Mutational analysis of a minibinder designed against a Nostoc PspA/IM30 family protein

Target sequence: MKSWEQKVSEAQNEVLCSKPNTSEVSPTFISFEYKDVDISVEYKNVDVSIDDELEQLKALMLPPKPQEQTKAQKDSNVLLLEAIHETQEALKTAVINKECIHKNYEQAQEEVKLWNKYAHIALKNNDDNLAIKAVLKKKVQNKIALTLQTQLQQQEAIVAVLKQNLMTLENFKKTLGNDTKL

Starting binder sequence: NSSDEENEELDAMIEKALTKMPEVLEALYDIVMESGDEDKIEEIKETMKKFKKNVKIIKKIKSQ

Here is the predicted structure of the unmutated complex.
């Protein structure tokens, strides 16, 4: 039992040396260009009423917004600065969460490799009980890794959306600053 | 992901940030329409379309 834990440590070192092709560690490539899915192009070709787009945006965003007859007193500079601040905070937290998911994914992948090598060693030693245990642990870690990979892809999409929104808001901030000198 | 509470807080932060965008876009549209600047009007229209699509992406992800 304890001696094969030493063999696992040695096998772990060999895996690091022998797998240059495992640079697919960049599931960060999950910027699968979801934002490049032609959506802006197709919407460009459809000239839709701005009021309709605004109402659709509001319906997508909120549970019941109190649509009082109060025409919101909008200091557009205040609204813009609030939106920038909230987007920056959300983006910062989303990036931290993404990095946490990525780290957990890498750990699960290392566990998959570890238990796979251990199962192989146990089979060579005719230790069927240990081989079965190693295969079961590998199976658990592989399921965790696949789940984390999906979560990482989703988090990358959220980060990309927040970055795009922030760029848009900063661009409008420059436009308003030039006119109002704020 | 260490806890459901941390994920709920991030979701609330994202929702709060996205909720501000329609109000900002409405205020900017009003300003740009009065200016008569056709290029800026088209920019706002395109931005609304991009934001709408981005919001749908986030809502689809969170419903999974």
């Amino acid at each position: 039992m304890k001696s094969w834990e030493q063999k696992v440590s040695e096998a772990q070192n060999e895996v690091l040396c022998s797998k240059p092709n495992t640079s697919e560690v960049s599931p960060t490539f999950i910027s699968f260009e979801y934002k490049d899915v032609d959506i802006s192009v197709e919407y460009k070709n459809v000239d839709v009423s701005i009021d309709d787009e605004l109402e659709q945006l509001k319906a997508l965003m909120l549970p019941p917004k109190p649509q009082e007859q109060t025409k919101a007193q909008k200091d557009s500079n205040v609204l813009l600065l609030e939106a920038i601040h909230e987007t920056q905070e959300a983006l910062k937290t989303a990036v931290i969460n993404k990095e946490c998911i990525h780290k957990n994914y890498e750990q699960a992948q290392e566990e998959v490799k570890l238990w796979n090598k251990y199962a192989h060693i146990a089979l060579k030693n005719n230790d069927d009980n240990l081989a079965i245990k190693a295969v079961l642990k590998k199976k658990v870690q592989n399921k965790i890794a696949l789940t984390l990979q999906t979560q990482l892809q989703q988090q990358e999409a959220i980060v990309a959306v927040l970055k795009q929104n922030l760029m848009t808001l900063e661009n409008f901030k420059k436009t308003l600053g030039n006119d109002t000198k704020l | 992901n260490s806890s459901d509470e941390e994920n709920e807080e991030l979701d609330a932060m994202i929702e709060k940030a996205l909720t501000k965008m329609p109000e900002v876009l409405e205020a900017l549209y009003d300003i740009v329409m009065e200016s008569g600047d056709e290029d800026k009007i088209e920019e706002i229209k395109e931005t609304m379309k991009k934001f709408k699509k981005n919001v749908k992406i986030i809502k689809k992800i969170k419903s999974q």

The binder has 64 residues in two helices, and its site is largely helical. Target Ile50, Leu54, Leu57, Leu60 and Met61 form one hydrophobic stretch, and Ile158, Val161, Leu169 and Phe172 form another. Binder helix 1 also runs along the target from Leu79 to Asn97, passing the acidic Glu82 and Glu86. All structures and binding outcomes here are computed, and none comes from an experiment. Each variant is built on and compared with the working design, initially the starting sequence.

The first variant combines L18I, M48L and K56M. Binder Leu18 rests on target Met61, Met48 on target Ile50, Leu54 and Leu57, and Lys56 on target Leu60. The combination is predicted to bind worse and is dropped. The binder shifts, and although positions 18 and 56 keep their partners, Leu48 exchanges target Leu57 for Glu53. A branched leucine may fit this patch less well than a flexible methionine, but the mutation is not tested alone.

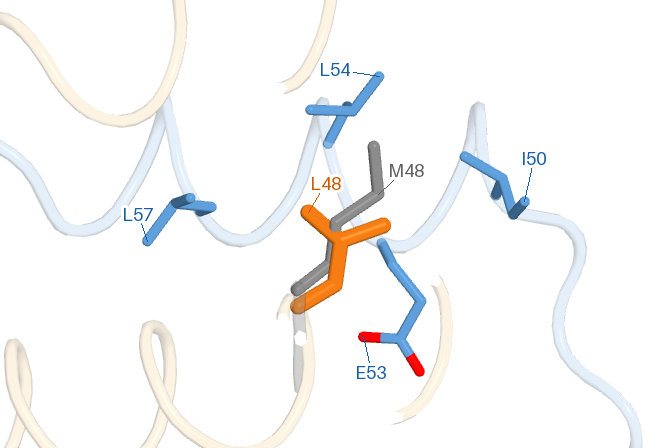
M48L beside target Ile50, Glu53, Leu54 and Leu57, with the old side chain gray, the new one orange and target residues blue. Throughout, dashed lines are the polar contacts of just the one model drawn; the text follows the consensus of the predictions, so the two can differ.

E6A replaces a helix 1 glutamate that has no stable target contact. It is predicted to be neutral and is not kept. The pose moves, but alanine makes no lasting contact either, suggesting that this charge contributes little.

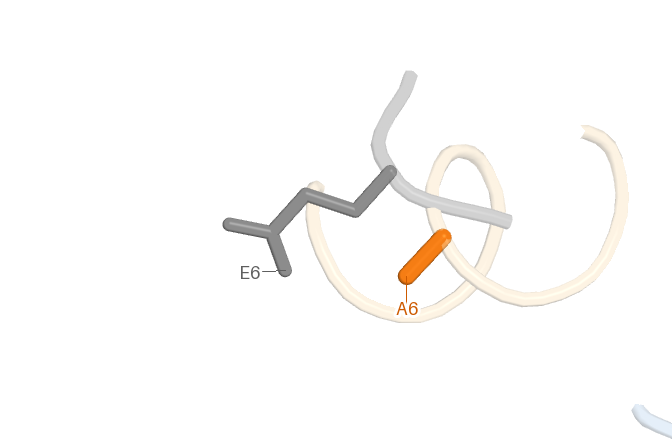
E6A, with no target residue near enough to draw.

V55F enlarges a helix 2 valine lying against target Leu60 and Met61. Predicted binding is essentially unchanged, so valine stays. The ring meets the same partners, while the binder shifts and its Ala17 leaves target Thr87. The extra bulk seems tolerated but finds no new surface.

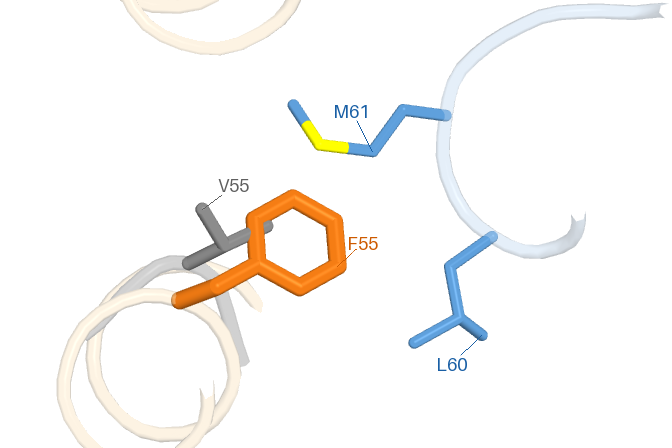
V55F with target Leu60 and Met61.

M21R, E23L and I57L come next. Binder Met21 contacts target Leu169, whereas Glu23 and Ile57 only graze target Leu79 and Tyr34, respectively. This variant is predicted to bind far worse and is discarded. No reliable pose emerges, so new contacts cannot be assigned. Placing a charge against a hydrophobic leucine makes M21R a plausible, though unproven, cause.

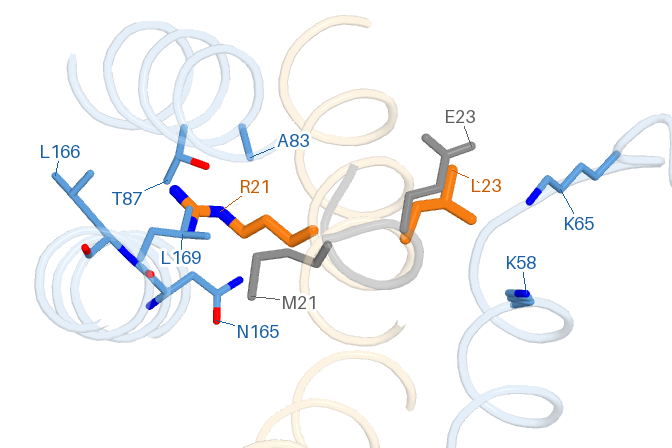
E23L and M21R laid onto the earlier pose, near target Lys58, Asn165 and Leu169.

K62A shortens a lysine near the binder's C-terminus that lacks a persistent target contact. The mutation is predicted to be deleterious, and lysine is retained. The pose shifts and alanine is equally unengaged, so the contacts do not explain the result.

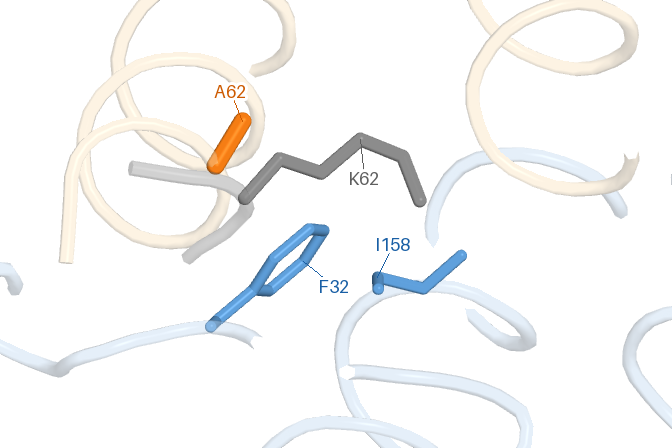
K62A near target Phe32 and Ile158.

E46L changes a helix 2 glutamate, also without a stable partner on the target. It comes out level in the prediction and is set aside. Leucine forms no lasting contact, so its hydrophobicity probably goes unused.

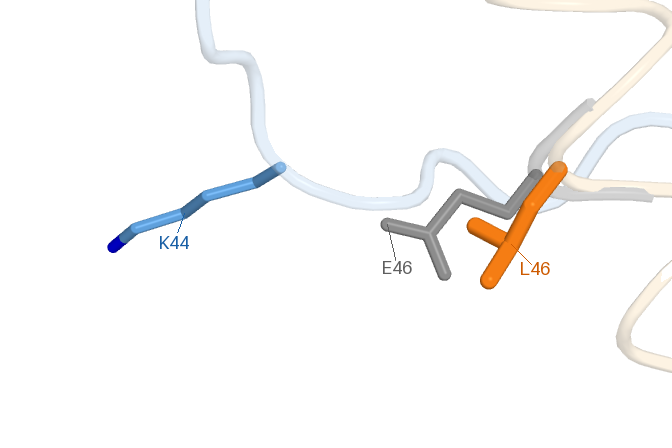
E46L near target Lys44.

L18I is now made alone, at the leucine resting on target Met61. It is predicted to impair binding and is not adopted. Isoleucine only brushes target Asn165, and in the shifted pose binder Ala17 loses target Thr87, although Lys20 gains a salt bridge to target Glu86. Both variants with Ile18 fall behind in the prediction, suggesting that a beta-branched side chain fits poorly here.

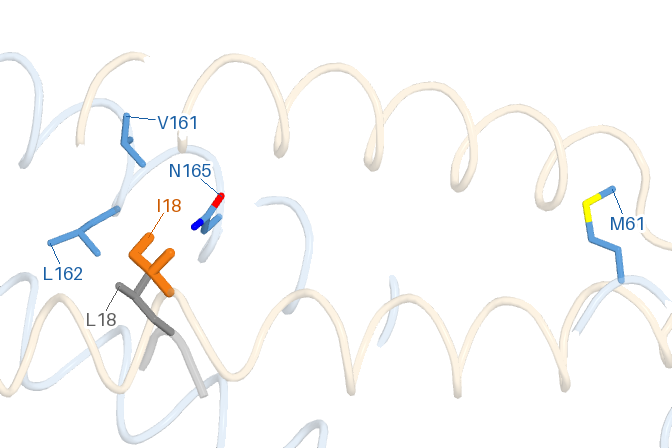
L18I among target Met61, Val161, Leu162 and Asn165.

The next variant carries E23R, E26Q and I58Y. Binder Glu23 grazes target Leu79, Glu26 contacts target Leu54 and forms a salt bridge with target Lys58, and Ile58 sits on target Val161. The set is predicted to be neutral and is left behind. Arg23 remains peripheral, Gln26 replaces the salt bridge with a hydrogen bond, and Tyr58 merely skims target Ile158. Gains elsewhere as the pose moves, including binder Ile14 on target Leu162, may offset the lost packing.

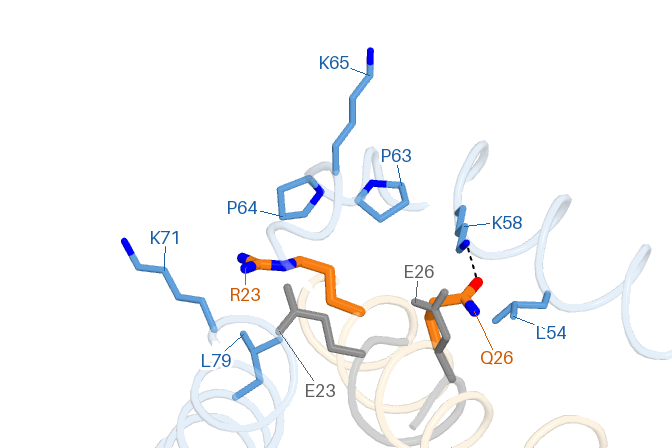
E26Q and E23R with target Leu54, Lys58 and Leu79.

L10Y, T47Q and I57L are made together. Binder Leu10 lies on target Thr93, Ala94 and Asn97, Thr47 lies on target Thr168 and Phe172, and Ile57 grazes target Tyr34. Predicted binding stays about the same, as does the working design. In a shifted pose, Tyr10 gives up target Asn97 and hydrogen-bonds to Gln155, Gln47 gives up target Phe172 and hydrogen-bonds to Thr168, and Leu57 has no stable contact. The new polar interactions may simply balance the packing they replace.

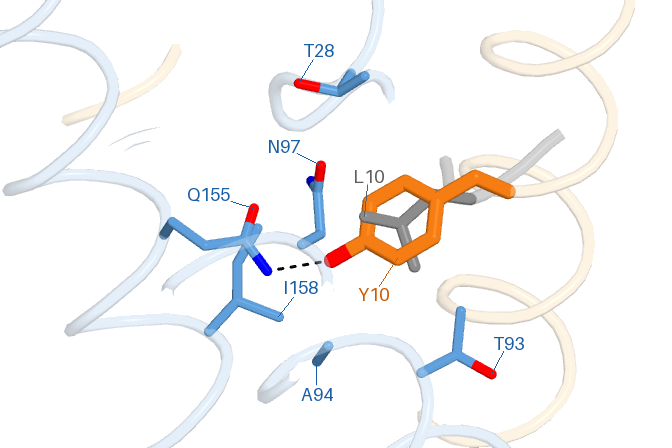
L10Y near target Thr93, Ala94, Asn97 and Gln155, with the old binder laid onto the new pose.

N54Y replaces an asparagine that touches target Val161 and hydrogen-bonds to target Gln164. It comes out far behind in the prediction and is dropped. Tyrosine lies against target Ile39, Val161 and Gln164, but the hydrogen bond is gone, and binder Ala17 loses target Thr87. The position probably needs a compact polar group more than added surface.

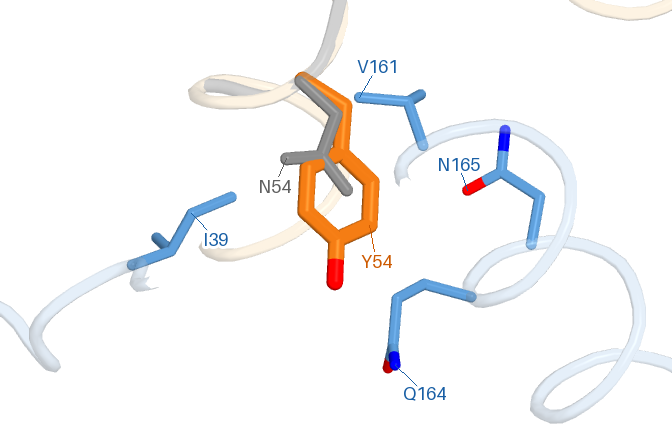
N54Y with target Ile39, Val161, Gln164 and Asn165.

N1S, N7Q and I31E follow. Binder Asn1 has no stable contact, Asn7 brushes target Asn97, and Ile31 lightly touches target Ser76 and Leu176. The variant is predicted to bind better and becomes the working design. Ser1 and Gln7 engage no more than their predecessors, but Glu31 hydrogen-bonds to target Ser76. The pose shifts, bringing binder Leu25 onto target Phe172 and moving Lys40 from target Thr175 to Leu176. A polar side chain may suit the serine better than isoleucine does, though no mutation can be credited individually.

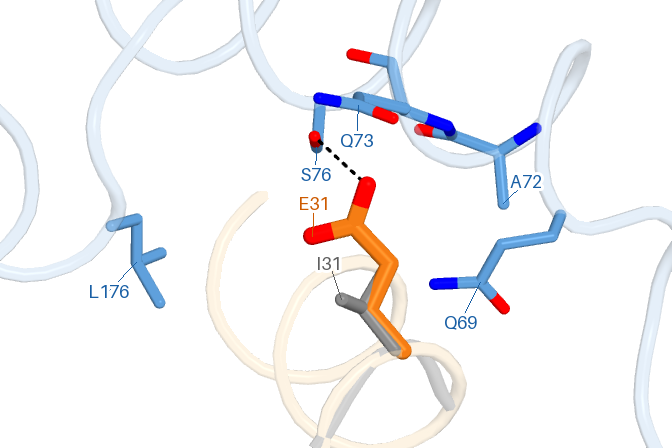
I31E near target Gln73, Ser76 and Leu176, with the old binder laid onto the new pose.

E23D, E31R and K56H are applied to this design, in which binder Glu23 grazes target Leu79, Glu31 bonds to target Ser76, and Lys56 has no stable contact. Together they are predicted to be neutral, and none is kept. Arg31 hydrogen-bonds to target Ser76, Asn77 and the Leu176 backbone, and forms a salt bridge with target Asp179. His56 meets target Leu60, while Asp23 stays marginal. Binder Val24 and Leu25 lose target Leu169 and Phe172, respectively, which may cancel the gains.

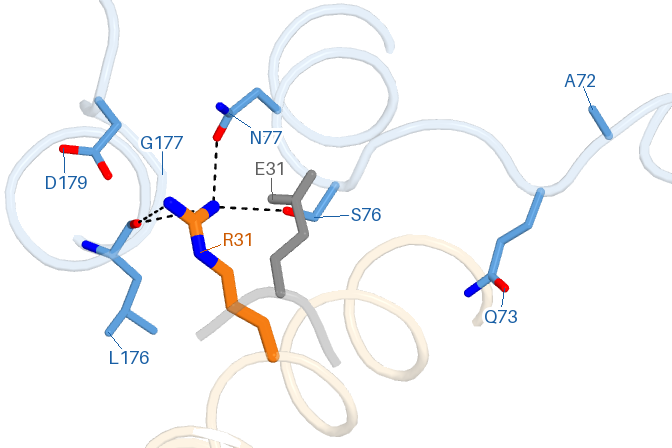
E31R with target Ser76, Asn77, Leu176 and Asp179.

P22F replaces a helix 1 proline that touched target Leu57 and Met61 at the start but has no stable contact in the working design. The mutation is predicted to be beneficial and is carried forward. Phenylalanine packs against target Leu54, Leu57, Lys58 and Met61. Binder Gln7 and Tyr29 gain hydrogen bonds to target Asn97 and Asp51, respectively, although binder Leu25, Lys40 and Glu43 lose contacts. The ring probably covers hydrophobic surface that proline leaves open, and restoring a backbone NH may also steady the helix.

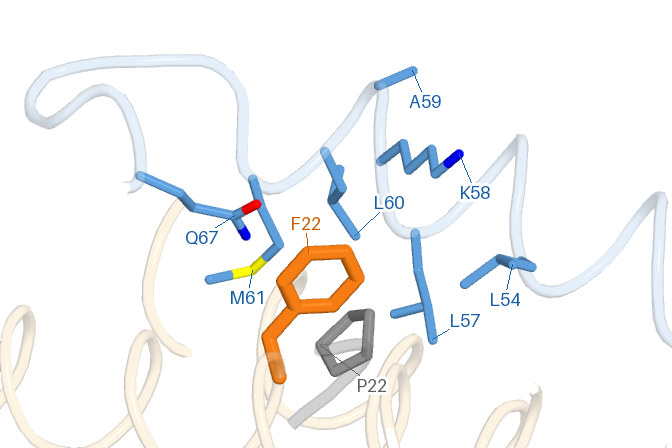
P22F with target Leu54, Leu57, Lys58 and Met61.

E6N, M13S and K52S are then combined. Binder Glu6 skims target Ser18, and Met13 covers target Glu89, Ala90 and Thr93. Binder Lys52 has a salt bridge to target Glu53, a hydrogen bond to Gln56 and packing against Leu57. The prediction shows no clear change, and the variant is not adopted. Asn6 is unengaged, Ser13 keeps only target Ala90, and Ser52 makes just glancing contacts. Binder Leu25 regains target Phe172 as Ile44 loses it. The contacts do not explain why so much loss is tolerated.

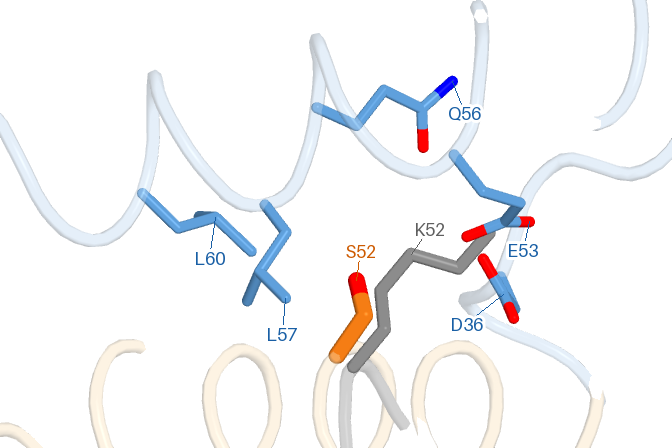
K52S near target Glu53, Gln56, Leu57 and Leu60.

E6R, E15Q and K40H alter the glutamate that skims target Ser18 and two residues without stable contacts. The variant is predicted to bind about as well and is set aside. Arg6 brushes target Cys17 and Asn97, Gln15 brushes target Met61, and His40 remains unengaged. Binder Gln7 picks up target Phe29, but these contacts are probably too peripheral to matter.

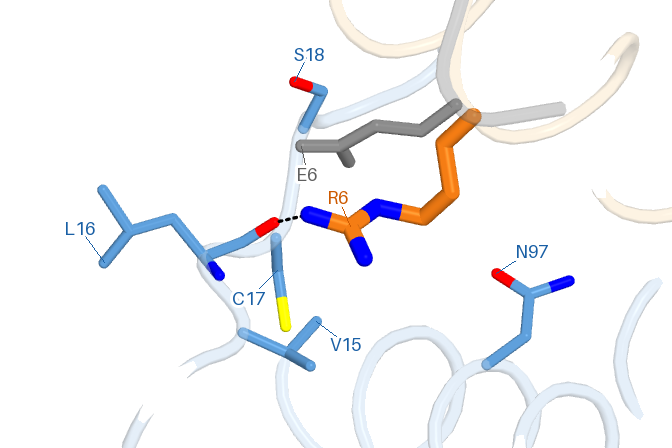
E6R near target Cys17, Ser18 and Asn97.

K20F, F51R and I61L form another variant. Binder Lys20 has a salt bridge to target Glu82 and lies along Ala83 and Glu86. Binder Phe51 rests on target Leu57 and Met61, and Ile61 on target Gln154 and Ile158. The set is predicted to be strongly deleterious and is discarded. Phe20 keeps its neighbors without the salt bridge, Arg51 turns to hydrogen-bond with target Asn165 and Thr168, and Leu61 retains only target Gln154. The pose shifts, and binder Phe22 loses target Lys58 and Met61. A ring among acids and a charge in place of hydrophobic packing are both plausible causes.

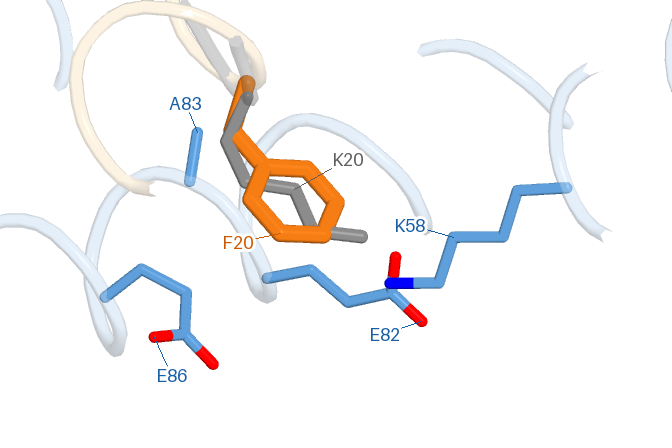
K20F near target Glu82, Ala83 and Glu86, with the old binder laid onto the new pose.

The best design carries N1S, N7Q, P22F and I31E. It has a confidently modelled interface and is predicted to bind far better than the starting design.

Final binder sequence: SSSDEEQEELDAMIEKALTKMFEVLEALYDEVMESGDEDKIEEIKETMKKFKKNVKIIKKIKSQ

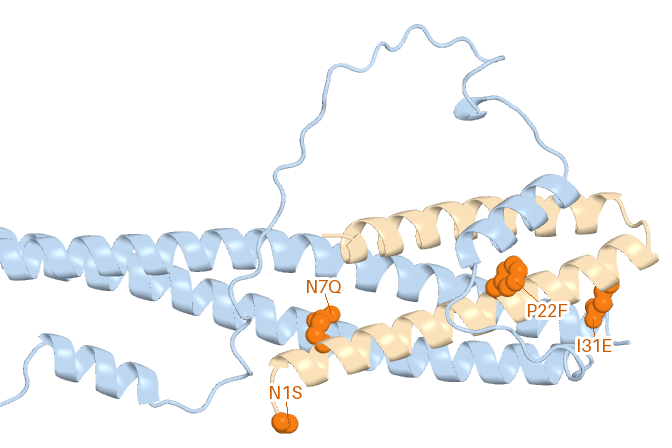
The final complex, with the target pale blue, the binder pale orange and side chains that differ from the start as orange spheres.

The predictions favor hydrophobic coverage of target Leu54, Leu57, Leu60 and Met61, supplied by binder Phe22, Met48, Phe51 and Val55, with the clearest evidence for the ring at position 22. Binder Met21, Val24, Leu28 and Ile44 cover the surface around target Leu169 and Phe172. Among polar contacts, the predictions favor a compact hydrogen-bonding residue at position 54, facing target Gln164. Less directly, they support lysine at 20, facing target Glu82, and a long polar side chain at 31, facing target Ser76. They disfavor isoleucine at 18, tyrosine at 54 and alanine at 62, and variants with arginine at 21 or 51 fare poorly, although those also carry other mutations. Positions 6 and 46 appear tolerant, and additional contacts alone do not reliably improve predicted binding.